Side-chain chemistry of an antibody against an AsnC family regulator

How can an antibody cover hydrophobic side chains while accommodating the charges and backbone groups among them? That was the problem posed by a largely helical site on an AsnC family transcriptional regulator from Actinomycetota.

Target sequence: MSVHSYVLVQCAVGQAAAVAETVRALPGVIKAETVTGPYDVIVEVEAGTIDELGRLIIGQLQQVPGITNNVTCPVVRL

Starting antibody Fv: VH: EVTLKESGPALVKPTQTLTLTCTFSGFSLSTTGVFVGWIRQPPGKALEWLANIYPADGKLYNPSLKNRLTISKDTSKNQVVLTMTNMDPVDTATYYCARGYHWRIVVWGQGTMVTVSS VL: DIQMTQSPSSLSASVGDRVTITCLASEDVGNLLAWYQQKPGKAPKLLIYATDKLQSGVPSRFSGSGSGTDYTLTISSLQPEDFATYYCQQLVSLPWTFGGGTKVEIK

The predicted pose of the binder on its target:
């Protein structure tokens, strides 16, 4: 059973395009789009388990230069 | 045909900075999803990923080495450059550059052996 | 860092044999696992990505399987050109670590 999440990303000034490109190339990233508003990039990720999702975010996404903050929003079914 | 060739010094003294150049042909580092990366292999040991660079100047570094590594590109020359500071004998390895697509490393250069010794 | 442990470290087999190489991860790597072949004096070549997807140009006798922490590379009918060292790599967490390799020798 897979786990889906959105990640809301804030970037250093002028870095949104480079961050979106780098994140889009990471394994487990379905898409990454530059956006306007309080965040600069919205990311959709997929993983096989919640622990795997955490490793993709902490171990990969958060290592991308230019990210200043991020918020993980796991998908829930209500 | 995609090719990559590594160039740089074969011998470096401890504490010196290593600069390696990857010259490539048969692809453009401007195509979405394409990247150039660096991987090394110490003699008789496992491969170790070092860094990737992407078309919009996105970069990823091995976290344990990030303070020593800088990756850059010159798109007009079809070159990618890796700089590694404060070299030590344990950094003796064959250094490869490689072209990848998304997250897959697909085509590797032949590698260049770098020895670090006094 | 996620450690990748390969077994066996080496093996000898005859042409036509079924060969299985195991890769054990210290943590769950999901489906983000790749296999490489490296012949002496040559750069590695990608065989399998995403656990079980065959890279273009790789013979169908190579296959991958596994989940969680346990993964296998299988060569269904070993050929003389398959003499090489095989490496796994996890791609779930930086640094993307490789296994120590399995050397396959042909008799």
């Amino acid at each position: 059973m897979s786990v889906h999440s959105y990640v809301l990303v804030q970037c250093a000034v002028g870095q949104a395009a480079a961050v979106a490109e780098t994140v889009r190339a990471l394994p487990g990233v379905i898409k990454a789009e530059t956006v306007t508003g309080p965040y600069d990039v919205i990311v959709e990720v997929e993983a096989g388990t919640i622990d795997e999702l955490g490793r993709l975010i902490i171990g990969q996404l958060q290592q991308v230069p230019g990210i200043t903050n991020n918020v993980t929003c796991p998908v829930v079914r209500l | 045909e995609v090719t990559l060739k590594e160039s740089g010094p074969a011998l470096v003294k401890p504490t010196q900075t290593l600069t390696l150049t990857c010259t490539f042909s048969g692809f453009s580092l401007s195509t979405t999803g394409v990247f150039v990366g660096w991987i090394r292999q110490p003699p008789g040991k496992a491969l170790e990923w070092l860094a990737n660079i992407y078309p919009a100047d996105g970069k990823l570094y091995n976290p344990s080495l990030k303070n020593r590594l800088t990756i850059s590109k010159d798109t007009s020359k079809n070159q990618v450059v890796l700089t590694m500071t404060n070299m030590d004998p344990v950094d003796t390895a064959t250094y490869y550059c490689a072209r990848g697509y998304h997250w897959r490393i697909v085509v590797w250069g032949q590698g260049t052996m770098v020895t670090v010794s006094s | 860092d996620i450690q990748m442990t390969q077994s066996p470290s080496s093996l000898s087999a005859s042409v036509g044999d079924r060969v299985t190489i195991t890769c054990l991860a210290s943590e769950d790597v999901g489906n983000l696992l790749a296999w490489y072949q490296q012949k002496p004096g040559k750069a590695p070549k990608l065989l399998i990505y995403a656990t079980d997807k065959l890279q273009s140009g790789v013979p169908s006798r190579f296959s991958g399987s596994g989940s969680g922490t346990d993964y296998t590379l299988t060569i269904s009918s070993l050929q003389p050109e398959d003499f090489a060292t095989y490496y796994c790599q996890q791609l779930v967490s930086l640094p993307w670590t490789f296994g120590g390799g399995t050397k396959v020798e042909i008799k």

All structures and outcomes here came from computation, and none from experiment. H: and L: mark the antibody's heavy and light chains, numbered sequentially, while unprefixed residues belong to the target. Each round was compared with the parent, the best design so far, and only improvements were carried forward.

1. The first round paired H:Y54R with L:L94V. The tyrosine lay against E21 and A25, while the leucine touched Q60 and Q63 and shared a backbone hydrogen bond with G59. The pair was predicted to weaken binding greatly, and no reliable pose emerged. Losing either the ring or the leucine's reach may have undermined the packing.

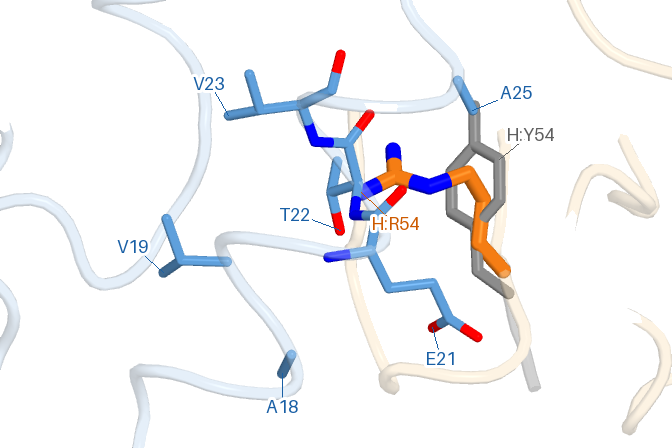
H:Y54R is overlaid on the parent's pose near E21 and A25, with the old side chain gray, the new one orange and target residues blue. Each close-up shows one of several predicted models, with close polar atoms joined by dashes; a bond that most other predictions lack is treated as absent in the text.

2. H:G58I added a branched side chain to CDR-H2, where glycine had only grazed A18, E21 and T22. It was predicted to be tolerated, without benefit. Isoleucine packed against A18, V19, T22, V64 and P65, but its neighbors lost contacts with E21 and T22, perhaps cancelling the gain.

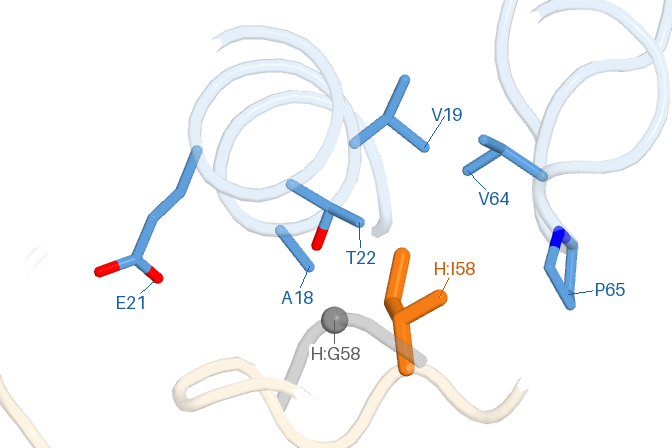
H:G58I is shown among A18, V19, T22, V64 and P65.

3. In CDR-H3, H:W103D replaced a tryptophan resting on P27. This substitution was predicted to strengthen binding and entered the parent. Aspartate still touched P27, H:T32 reached R24, and H:H102 gained a hydrogen bond to the A25 backbone, although CDR-H2 lost some contacts. The smaller residue may have let the loops settle differently.

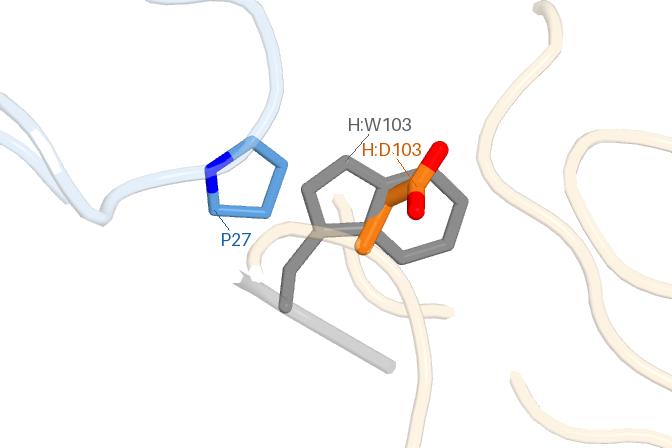
H:W103D is shown beside P27, with the earlier binder overlaid on the new pose.

4. Next came H:H102F, at a histidine that touched A25 and hydrogen-bonded to the backbones of R24 and A25. It was predicted to be severely damaging, and the complex could not be placed reliably. Phenylalanine lacks the ring nitrogens that made those bonds, suggesting that this stretch of backbone needed a polar partner.

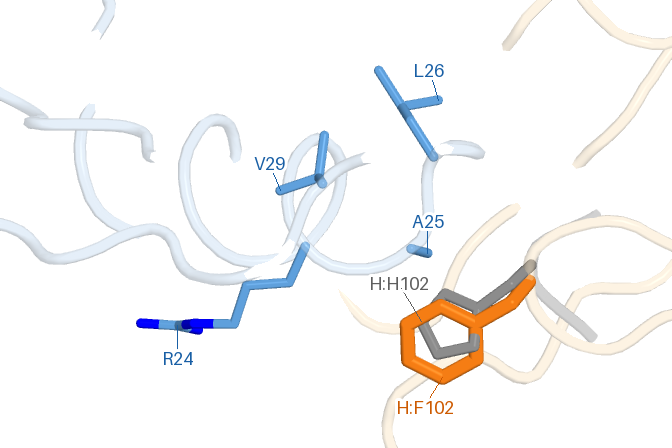
H:H102F is overlaid on the parent's pose near R24 and A25.

5. H:A56W and H:D103H changed an alanine lying against E21 and the aspartate on P27. Together they were predicted to weaken binding sharply. Without a dependable pose, the cause remained open: tryptophan may have crowded the helix, or histidine may have been a poor replacement for the small acid.

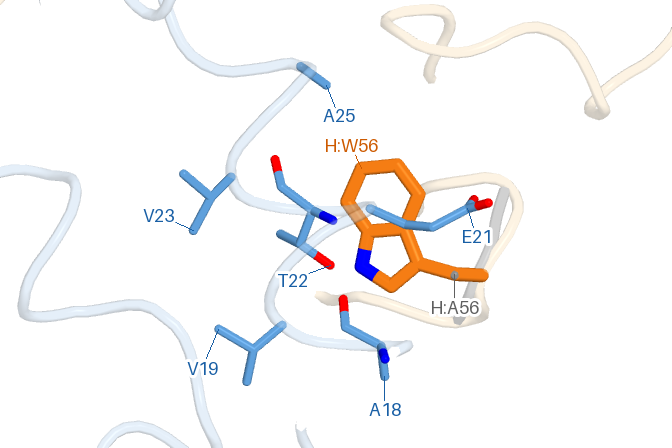
H:A56W is overlaid on the parent's pose near A18, E21 and T22.

6. H:P55I replaced a proline that brushed E21, while H:D103K reversed the charge beside P27. The combination was predicted to be highly damaging and gave no trustworthy pose. Proline may have been holding CDR-H2 in shape, but its loss could not be separated from the charge reversal.

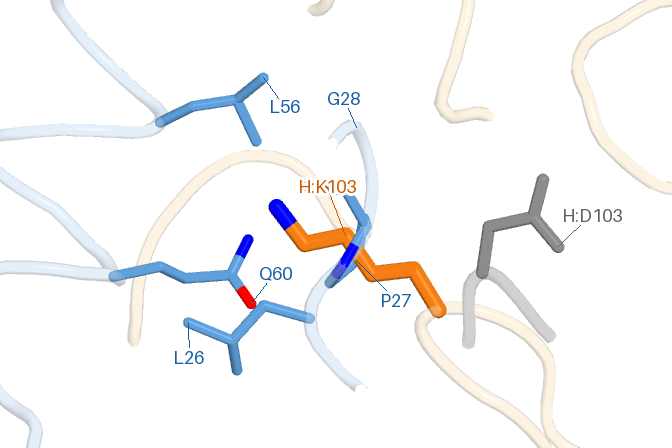
H:D103K is overlaid on the parent's pose near P27, L56 and Q60.

7. H:V34I altered a valine with no steady target contact, and H:H102K replaced the histidine bonded to the R24 and A25 backbones. Binding was predicted to strengthen greatly, and both were carried forward. Isoleucine only skimmed A25, whereas lysine packed against it and hydrogen-bonded to the V29 backbone. H:T32 also gained a hydrogen bond to E21. A flexible donor plausibly suited the backbone carbonyls, though neither substitution was tested alone.

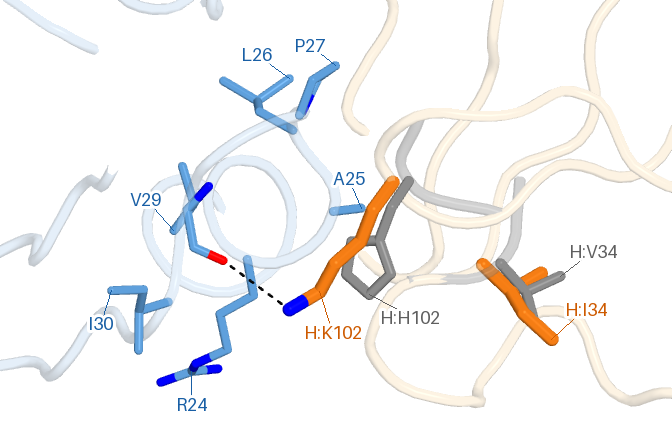
H:H102K and H:V34I are shown with R24, A25, P27 and V29.

8. In CDR-L1, L:V29Y enlarged a valine that scarcely reached E52. It was predicted to weaken binding substantially. Tyrosine made only glancing contact with E52 and R55, while neighboring L:D28 lost its hydrogen bond to T49 and its contact with D51. The ring may have displaced the loop.

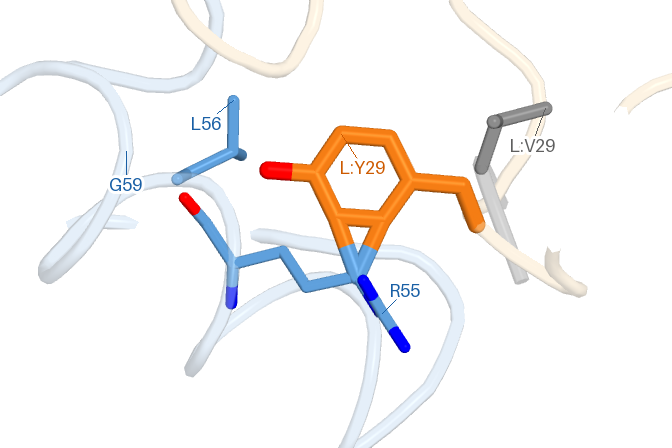
L:V29Y is shown near R55, L56 and G59.

9. H:L60F put an aromatic ring where leucine had packed against Q63 and V64. The substitution was predicted to be very damaging. Phenylalanine kept those partners and added T22 and P65, but H:T32 left R24, H:Y54 left T22, and H:K102 switched its backbone partner from V29 to R24. Extra local packing seemingly disturbed the wider fit.

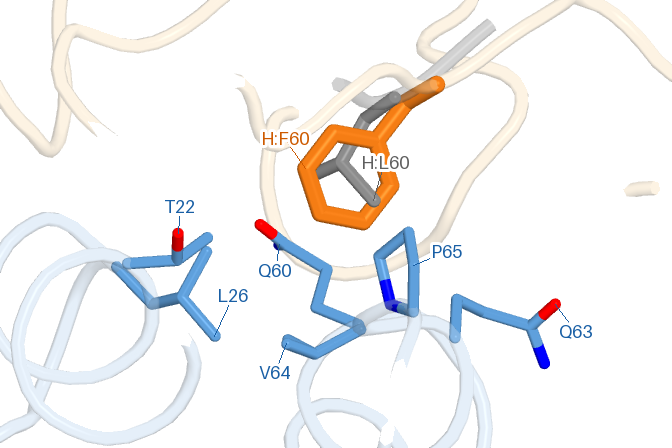
H:L60F is shown with T22, Q63, V64 and P65.

10. H:G33F and L:V29E changed two marginal contacts, a glycine near R24 and A25 and the valine near E52. They were predicted to weaken binding. Phenylalanine packed against R24, while H:T32 lost its contacts with R24 and E21. Glutamate stayed at the fringe of E52. Either crowding in CDR-H1 or an added acid near E52 could have been responsible.

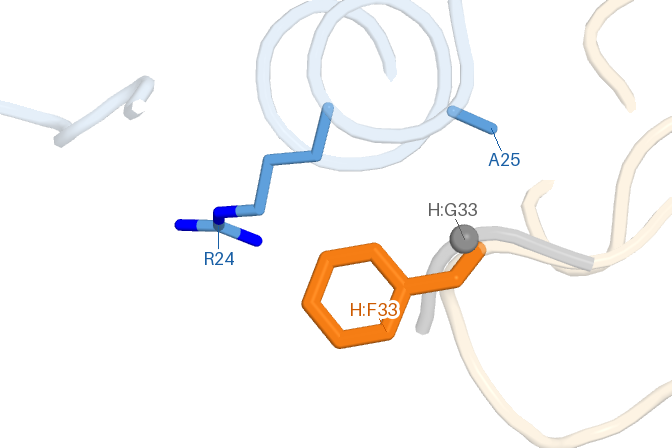
H:G33F is shown beside R24 and A25.

11. H:L60H replaced the leucine on Q63 and V64, and L:W96S removed a tryptophan that covered P27 and Q60 and hydrogen-bonded to Q60. This round was predicted to be severely damaging. Histidine retained the leucine's partners and bonded to the Q60 backbone, but serine made no lasting contact, and L:L94 lost Q63. Removing the indole was a plausible cause, although the histidine may have contributed.

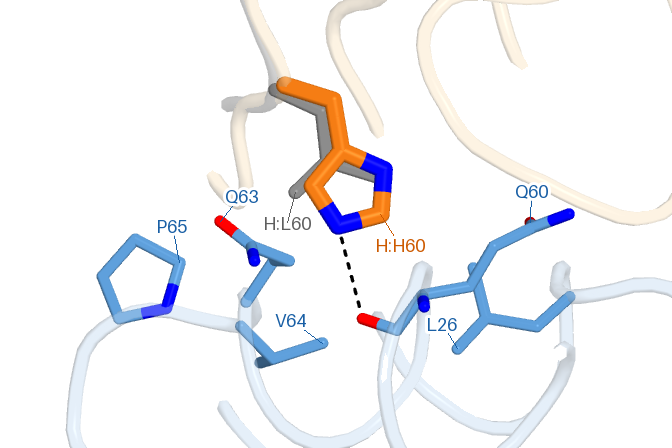
H:L60H is shown with Q60, Q63 and V64.

12. L:D28S replaced an aspartate that hydrogen-bonded to T49 and lay against D51. Serine was predicted to be advantageous and joined the parent. It hydrogen-bonded to E52 and R55, and backbone bonds formed from L:S28 to R55 and from L:G30 to E52. These bonds and relief from repulsion by D51 probably outweighed losses elsewhere, including the bonds from H:K102 to V29 and from H:T32 to E21.

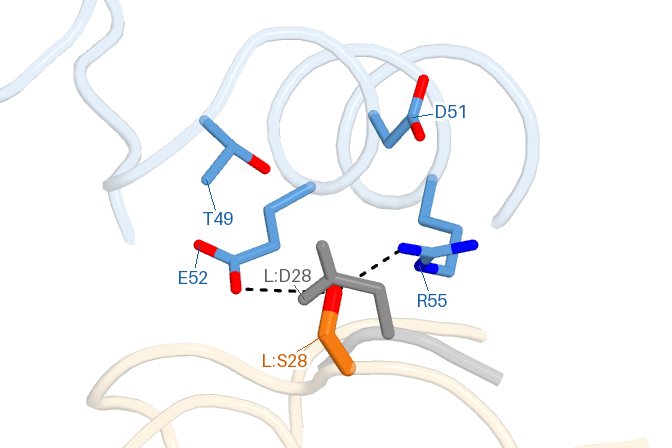
L:D28S is shown with T49, D51, E52 and R55.

13. H:G58F revisited the CDR-H2 glycine, now in faint contact with T22. It was predicted to weaken binding greatly. The ring reached T22, Q63, V64 and P65, but H:Y54 lost T22 and H:A56 lost A18 and E21. Since isoleucine had been tolerated in an earlier parent, the ring may have exceeded the available room.

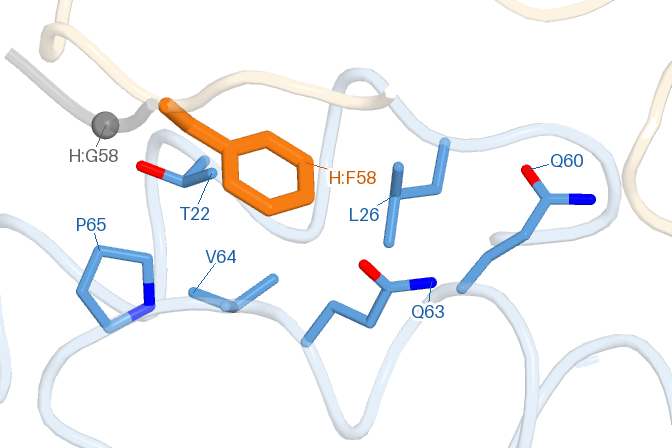
H:G58F is shown among T22, Q63, V64 and P65.

14. L:V29I and L:V92F enlarged two valines, the first grazing E52 and the second touching L56 while its backbone bonded to Q60. The pair was predicted to be damaging. Isoleucine remained peripheral, and phenylalanine kept the old contacts while adding E52 and R55. However, L:E27 lost R55, L:G30 lost its bond to E52, and H:L60 lost Q63, suggesting that the ring competed with CDR-L1.

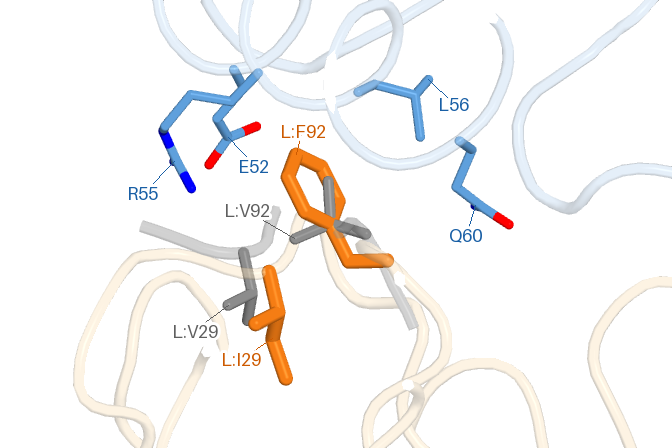
L:V92F and L:V29I are shown with E52, R55, L56 and Q60.

15. L:V29I was then made alone, at the same valine bordering E52. It was predicted to leave binding essentially unchanged and was not retained. Isoleucine likewise hardly reached E52. This result pointed to L:V92F as the likely liability in the previous round.

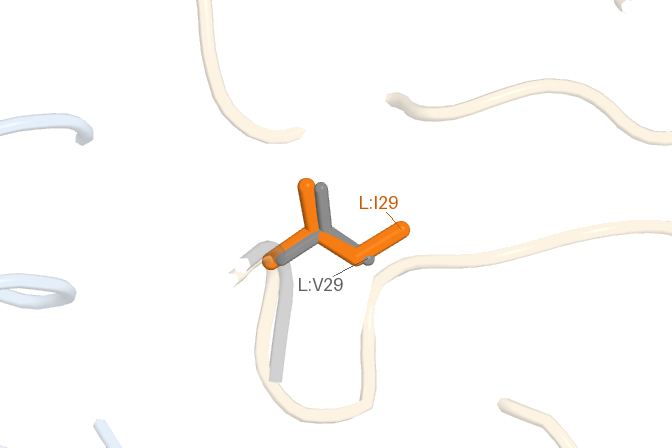
L:V29I is shown with no target residue close enough to draw.

The best design was the one from round 12, carrying H:V34I, H:H102K, H:W103D and L:D28S. It was predicted to bind much more strongly than the start, with a confidently modelled interface.

Final sequence: VH: EVTLKESGPALVKPTQTLTLTCTFSGFSLSTTGIFVGWIRQPPGKALEWLANIYPADGKLYNPSLKNRLTISKDTSKNQVVLTMTNMDPVDTATYYCARGYKDRIVVWGQGTMVTVSS VL: DIQMTQSPSSLSASVGDRVTITCLASESVGNLLAWYQQKPGKAPKLLIYATDKLQSGVPSRFSGSGSGTDYTLTISSLQPEDFATYYCQQLVSLPWTFGGGTKVEIK

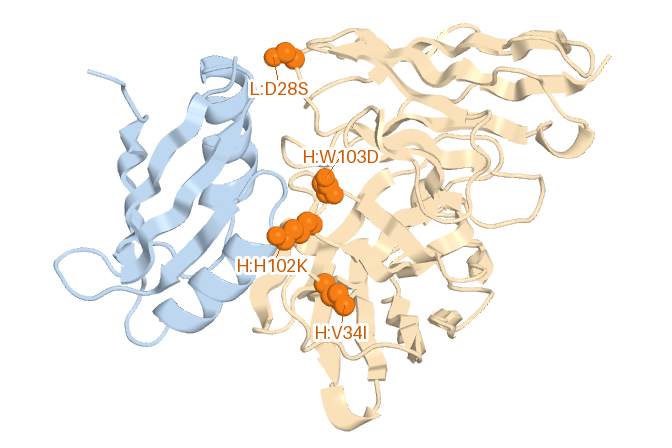
The final complex is shown with the target pale blue, the binder pale orange and the side chains that differ from the start as orange spheres.

Overall, the predictions favored hydrophobic packing with polar partners around it. In CDR-L3, L:V92 met L56, L:L94 met Q60 and Q63, and the L:W96 indole covered P27 and hydrogen-bonded to Q60, which the loop's backbone also engaged. In CDR-H2, aromatic H:Y54, small H:A56 and aliphatic H:L60 spanned the surface from A18 and A25 to V64.

The favored polar arrangement was a hydrogen-bond donor at H:102 (best as lysine alongside H:I34), aspartate at H:103, and a small neutral hydroxyl at L:28 near acidic D51 and E52, with L:E27 forming a salt bridge to R55. The predictions argued against new aromatic rings at H:58, H:60, H:102, L:29 and probably L:92, where any added packing tended to cost contacts elsewhere.